# Changing a minibinder against MraZ

The target is the transcriptional regulator MraZ from the Microgenomates group.

Target sequence: MFIGRYYHNLENKGRLAIPKSFRSQLKSGGVITRGLDGCLFLFPASSWKKLSAKLASLPLTNPAARNFTRLLVQQATPLELDSQGRTLIPDHLRSQANLTKKIVVAGALTRIEIWDQSRYHSHLEKLEQDSSQIETAISELNI

Starting binder sequence: SEKITKEEIEAVFAMFKAMIDIELEAAEEEGGNEEAKEALAFNIRSMTYQALSMAERLMKEKKKKKKS

All structures and binding effects here are presumably reasonable estimates from computation, and none has been measured.

## T48→S

T48→S in the binder is predicted to weaken binding relative to the starting design, our first incumbent, or best design so far. In the binder's second helix, T48 rests against target I134 and I138. Serine keeps the hydroxyl but lacks the methyl group, and it holds neither contact, suggesting that nonpolar carbon is what these isoleucines need. Contacts also shift along the first helix, where binder F13 and K17 lose target L141.

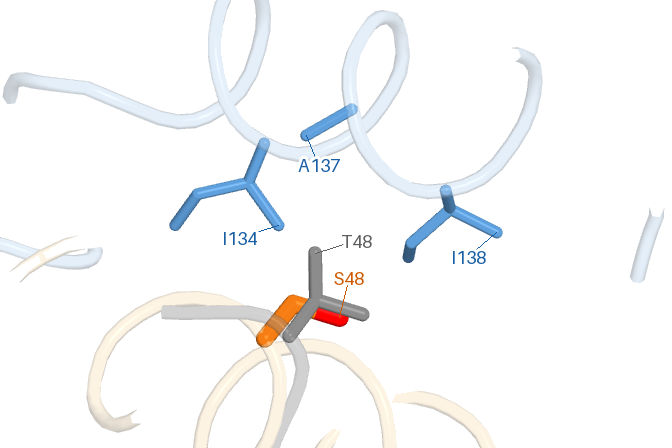
T48→S near target I134, A137 and I138, with the old side chain gray, the new one orange and target residues blue. Each close-up shows one of several predicted models, with close polar atoms joined by dashes; the text counts only contacts that most of the models share.

## S53→H

Here is the call for S53→H: predicted binding is flat. Binder S53, in the second helix, touches and hydrogen-bonds to target D37. Histidine can also donate a hydrogen bond and keeps both interactions, which may explain why the larger ring is tolerated. The incumbent stays.

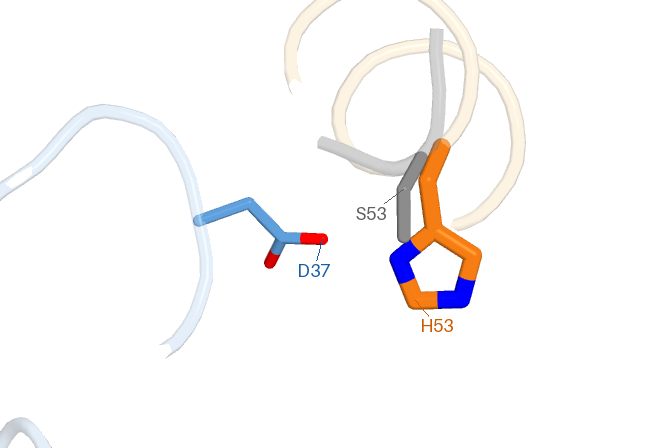
S53→H beside target D37.

## E8→M

Introducing E8→M into the binder increases its predicted affinity. The glutamate, in the first helix, only grazes target A64, and methionine finds no lasting partner in this variant. Removing a charge near a nonpolar surface could help, but the contacts do not explain the gain. This variant becomes the incumbent, and M8 is carried forward.

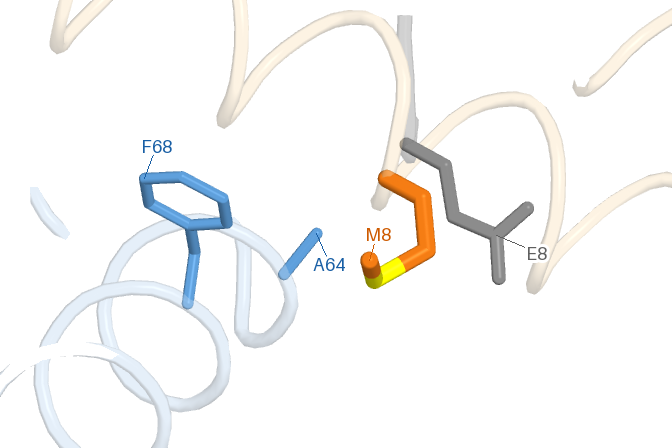
E8→M near target A64 and F68.

## L52→S

With L52→S, modelled binding is greatly diminished. Binder L52, in the second helix, covers target A137, a contact that the short, polar serine cannot maintain. Binder F16 also loses target L141 and I143. The leucine probably helps hold the target's C-terminal stretch against the binder, so it stays.

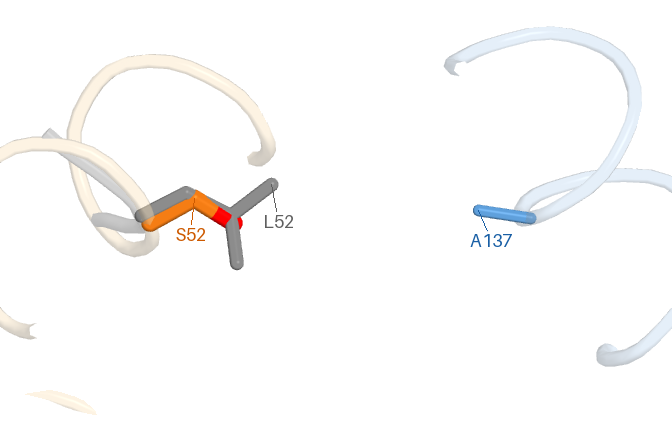
L52→S beside target A137.

## E35→L

What E35→L does to predicted binding, relative to the incumbent, is essentially nothing. Both side chains lie against target I3 from the start of the binder's second helix. Leucine looks the more natural partner for an isoleucine, but glutamate's methylene groups may already supply what this contact needs. E35 remains.

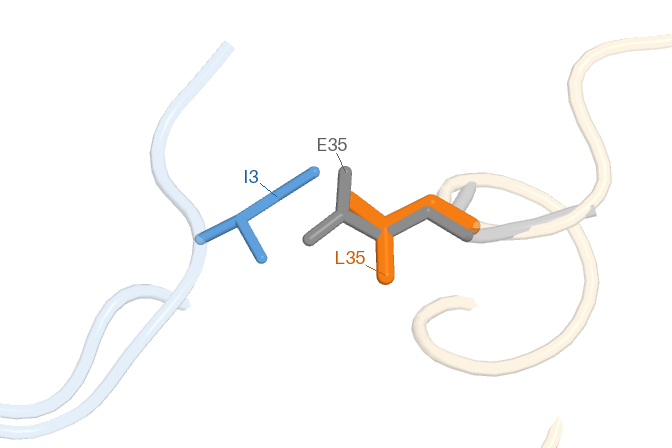
E35→L beside target I3.

## A18→E

The modelled interface after A18→E is plausibly less stable. Binder A18, in the first helix, sits against target K54. Glutamate keeps that contact, adds a salt bridge to the lysine and reaches target L58, yet the variant is set aside. One possible reason is that stripping water from a carboxylate beside a leucine costs more than the ion pair returns.

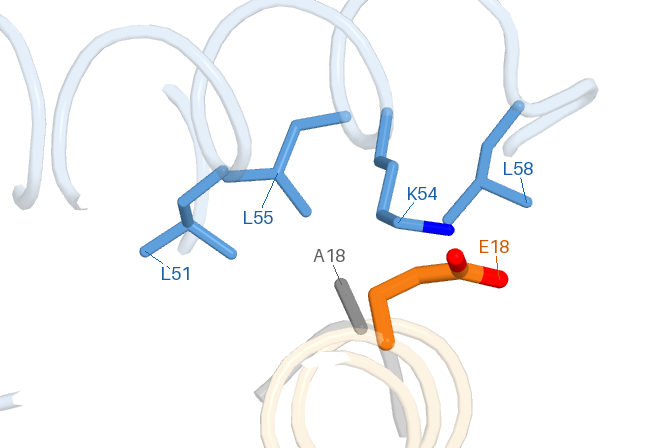
A18→E among target L51, K54, L55 and L58.

## I22→L

I22→L in the binder leaves predicted binding about as it is. From the first helix, I22 meets target K50, L51, K54 and T110. Leucine, the same size but branched farther out, loses T110 and keeps the rest. Nonpolar bulk against L51 and the lysine stems seems to matter more than exact shape. The incumbent keeps I22.

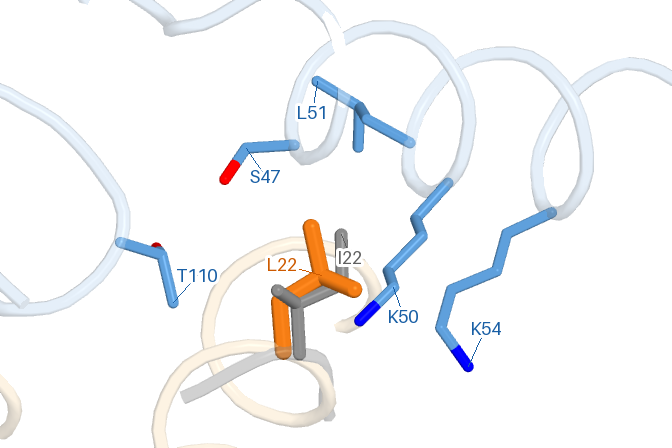
I22→L with target S47, K50, L51, K54 and T110.

## I44→W

For I44→W, the computed call is that binding is sharply down. Binder I44, in the second helix, fits against target I138 and I143. Tryptophan retains only I143, and binder F16 loses its own contact with that residue. The broad, rigid ring probably disrupts a cluster that a compact aliphatic side chain fits well. The change is dropped.

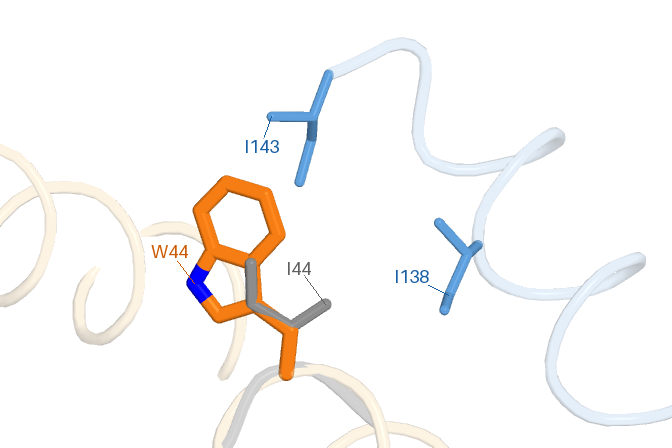
I44→W near target I138 and I143.

## M47→W

Introducing M47→W greatly decreases the binder's predicted affinity. Both side chains lie against target R111 from the second helix, so the direct contact says little. Elsewhere, despite some new contacts, binder F16 loses target I143, binder I22 loses target T110, and the salt bridge from binder E25 to target K54 breaks. This suggests that the ring forces a rearrangement that flexible methionine avoids. M47 stays.

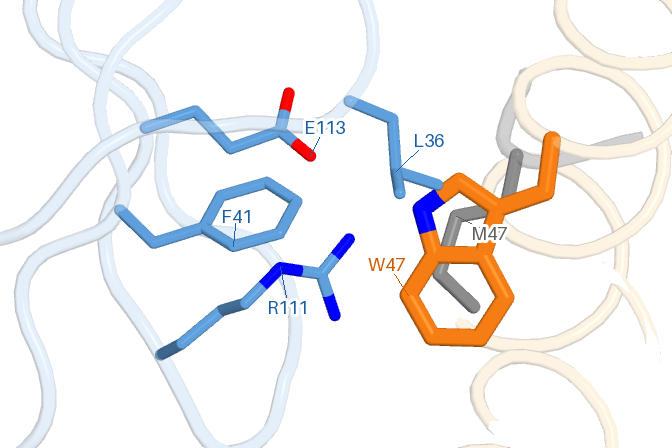
M47→W among target L36, F41, R111 and E113.

## N33→S

In the N33→S variant, modelled binding is preserved. Binder N33 lies in the loop between the helices and just brushes target M1. Serine makes no persistent contact, and binder A36 also slips away from M1, so this edge of the interface appears to contribute little. The incumbent is unchanged.

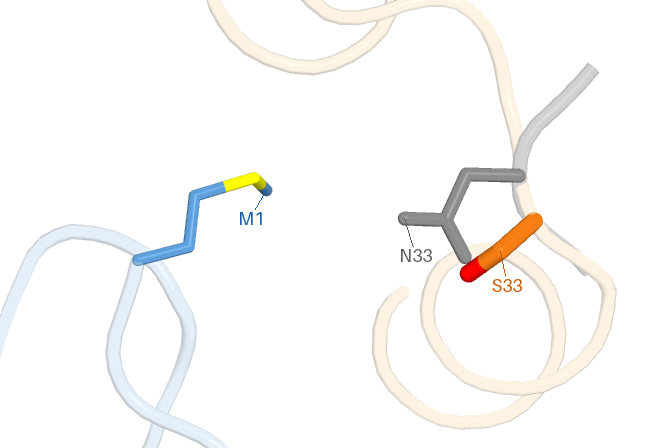
N33→S near target M1.

## E23→M

What E23→M does to predicted binding is improve it. Binder E23, in the first helix, forms a salt bridge with target R111. Methionine gives this up and settles against the target loop at L109 and T110. Binder M19 also gains target L36, and binder A39 gains target I3, although binder N43 loses its hydrogen bond to the backbone of target A108.

Nonpolar contact with this loop appears to be worth more than the ion pair, perhaps because charged groups are costly to remove from water. The new incumbent carries both M8 and M23.

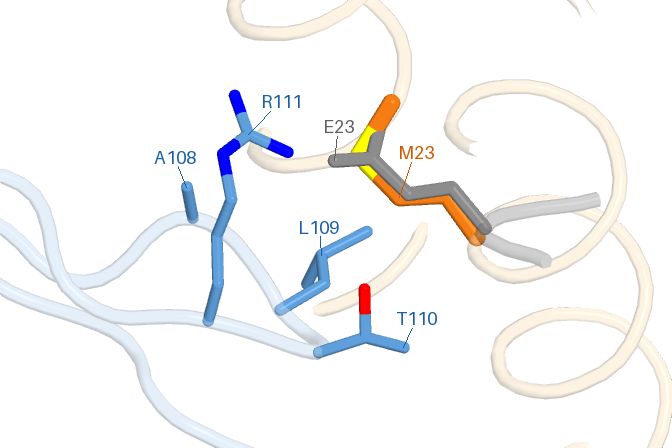
E23→M beside target A108, L109, T110 and R111.

## M23→R

After M23→R, the modelled interface is plausibly far less stable. Arginine loses methionine's hold on target L109 and T110 and finds no consistent replacement, while binder N43 loses target A108. It also brings positive charge near target R111. Together, the variants at this position suggest that a nonpolar side chain fits best, a negative one can at least pair with R111, and a positive one offers neither benefit. M23 stays.

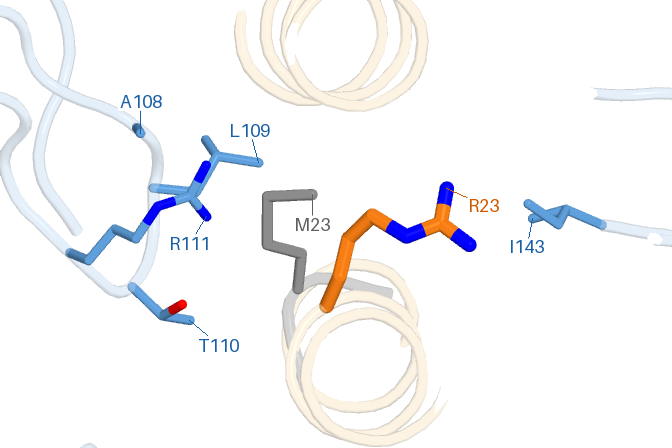
M23→R with target A108, L109, T110, R111 and I143.

## K3→E

K3→E in the binder is expected to leave binding essentially as it is. Neither side chain engages the target from this position near the start of the first helix, which is probably why even a charge reversal passes unnoticed. K3 remains.

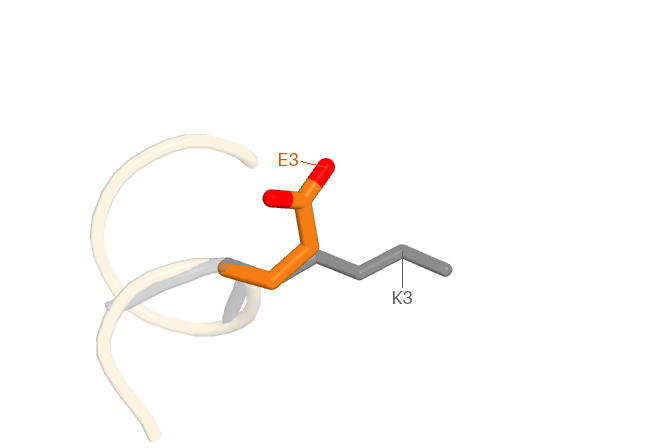
K3→E, with no target residue close enough to draw.

## D21→E

The call for D21→E is that predicted binding is flat. Binder D21, in the first helix, scarcely reaches target K54, whereas the longer glutamate forms a salt bridge with it. Binder I44 meanwhile loses target I143. The new pair may add little because K54 already has a partner in binder E25. The change is not kept.

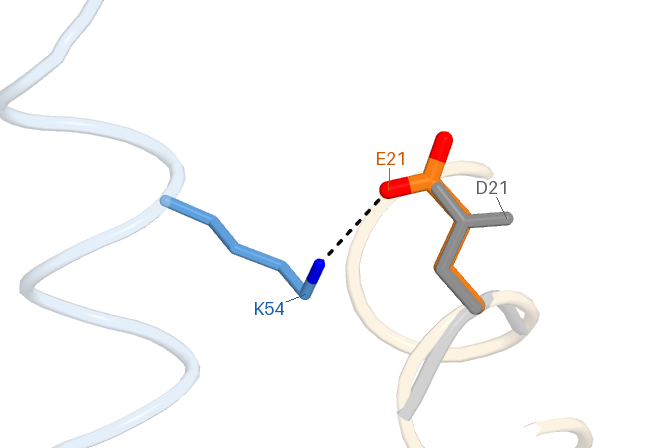
D21→E beside target K54.

## M19→L

Introducing M19→L leaves the binder's predicted affinity about unchanged. From the first helix, M19 reaches a hydrophobic patch of target L36, F41, F43 and L51. Leucine keeps all but L36, which binder F16 picks up. The patch thus seems to stay covered with either medium-sized nonpolar residue. The incumbent retains M19.

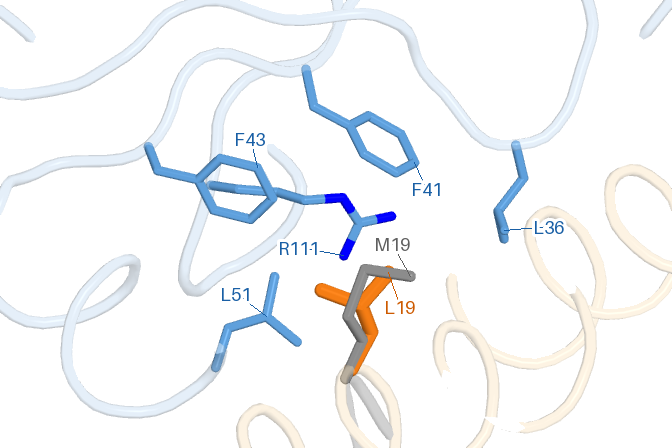
M19→L among target L36, F41, F43, L51 and R111.

## K62→Y

With K62→Y, computed binding is preserved. This position lies late in the binder's second helix, where neither lysine nor tyrosine makes sustained contact with the target. An aromatic ring with nothing to lie against has little to offer, and the incumbent stands.

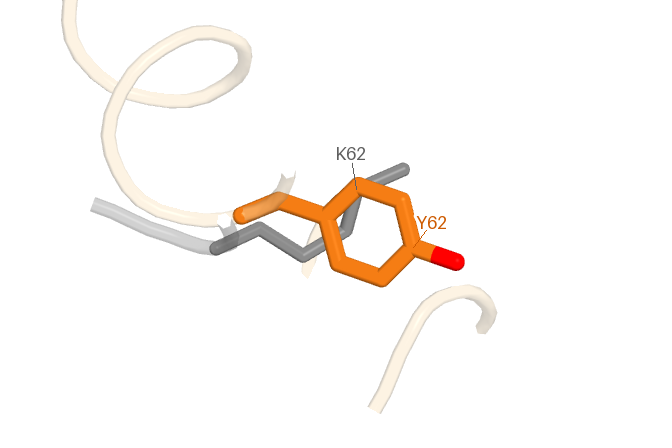
K62→Y, with no target residue near enough to show.

## V12→I

Relative to the incumbent, V12→I does essentially nothing to predicted binding. Binder V12, in the first helix, only skims target L36 and L71, and isoleucine does the same. The extra carbon apparently falls short of making a firm contact, and V12 stays.

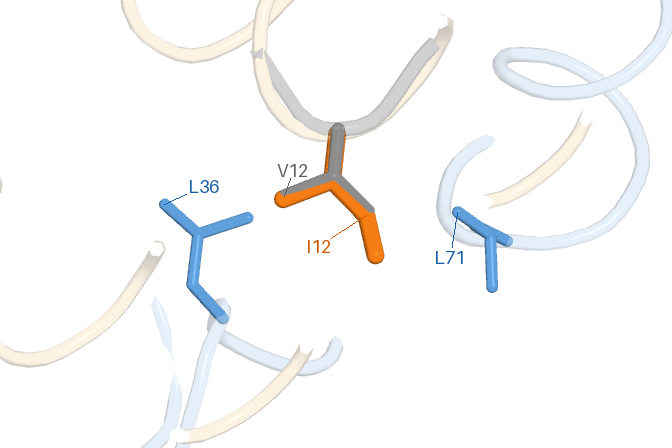
V12→I near target L36 and L71.

## Y49→W

The modelled interface after Y49→W is plausibly as stable as before. Binder Y49, in the second helix, lies across target H123, K126, L127, D130 and I134, and tryptophan keeps all of these contacts. Unlike binder positions 44 and 47, this site seems to have room for the larger ring, though it gains nothing from it. Y49 remains.

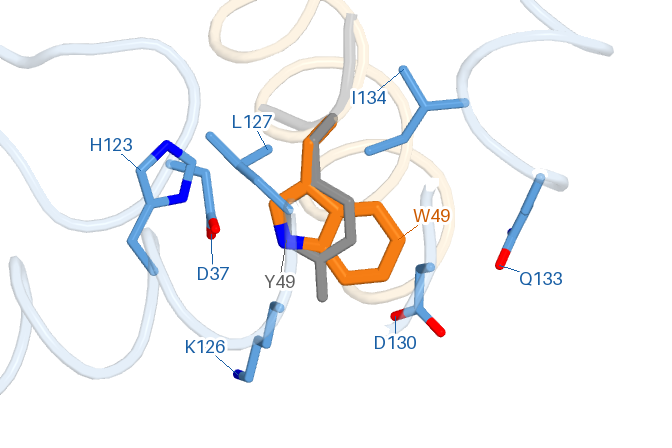
Y49→W with target D37, H123, K126, L127, D130, Q133 and I134.

## N43→K

N43→K in the binder is predicted to weaken binding severely. N43, in the second helix, rests on target A108. Lysine keeps that contact and forms a salt bridge with target E113, but binder Q50 loses its hydrogen bond to E113, and binder M19 loses target F43. The long, charged side chain may displace an existing partner while sitting unfavorably near target R111. The change is not adopted.

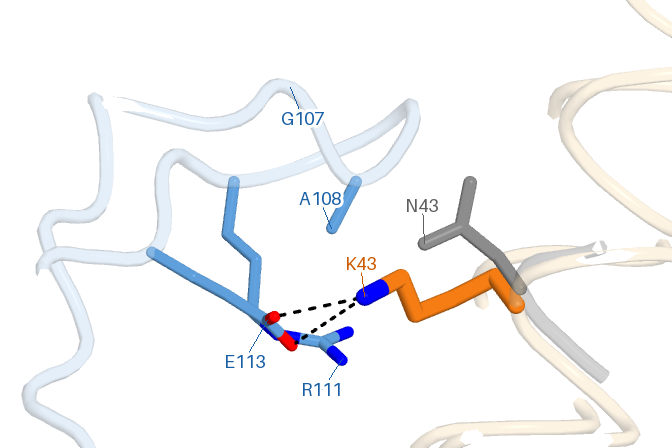
N43→K among target G107, A108, R111 and E113.

## The resulting binder

The best design overall is E8→M/E23→M, predicted to bind far better than the starting design. Its interface is modelled with confidence, and in that model binder M8 does lie against target N67 and L71, a possible clue to its benefit.

Final binder sequence: SEKITKEMIEAVFAMFKAMIDIMLEAAEEEGGNEEAKEALAFNIRSMTYQALSMAERLMKEKKKKKKS

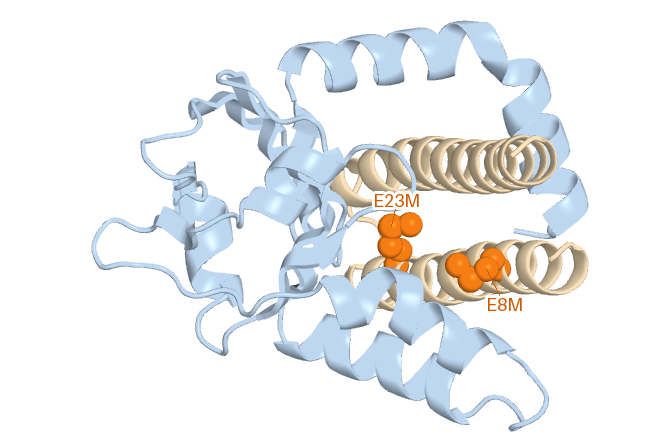
The whole final complex, with the target pale blue, the binder pale orange and the side chains that differ from the start as orange spheres.

## What MraZ wants from a binder

The predictions favor well-fitted nonpolar side chains on both binder helices. In the first, they favor methionine over glutamate at positions 8 and 23, the latter against target L109 and T110. Position 19 accepts methionine or leucine against target F41, F43 and L51, position 22 accepts isoleucine or leucine, and position 18 does better with alanine than glutamate. Binder F13, M15 and F16 add hydrophobic contacts, but are never varied.

In the second helix, binder I44, T48 and L52 appear to carry the contact with target I134, A137, I138 and I143, and need nonpolar surface of modest size. The models favor flexible methionine at binder position 47 and asparagine over lysine at 43. Position 49 takes either tyrosine or tryptophan, and position 53 takes serine or histidine as a hydrogen-bond partner for target D37.

The predictions argue against serine at binder positions 48 and 52, tryptophan at 44 and 47, and positive charge at 23 and 43. New salt bridges from positions 18, 21 and 43 bring no computed gain, and the changes tried at peripheral positions 3, 33, 35 and 62 make little difference.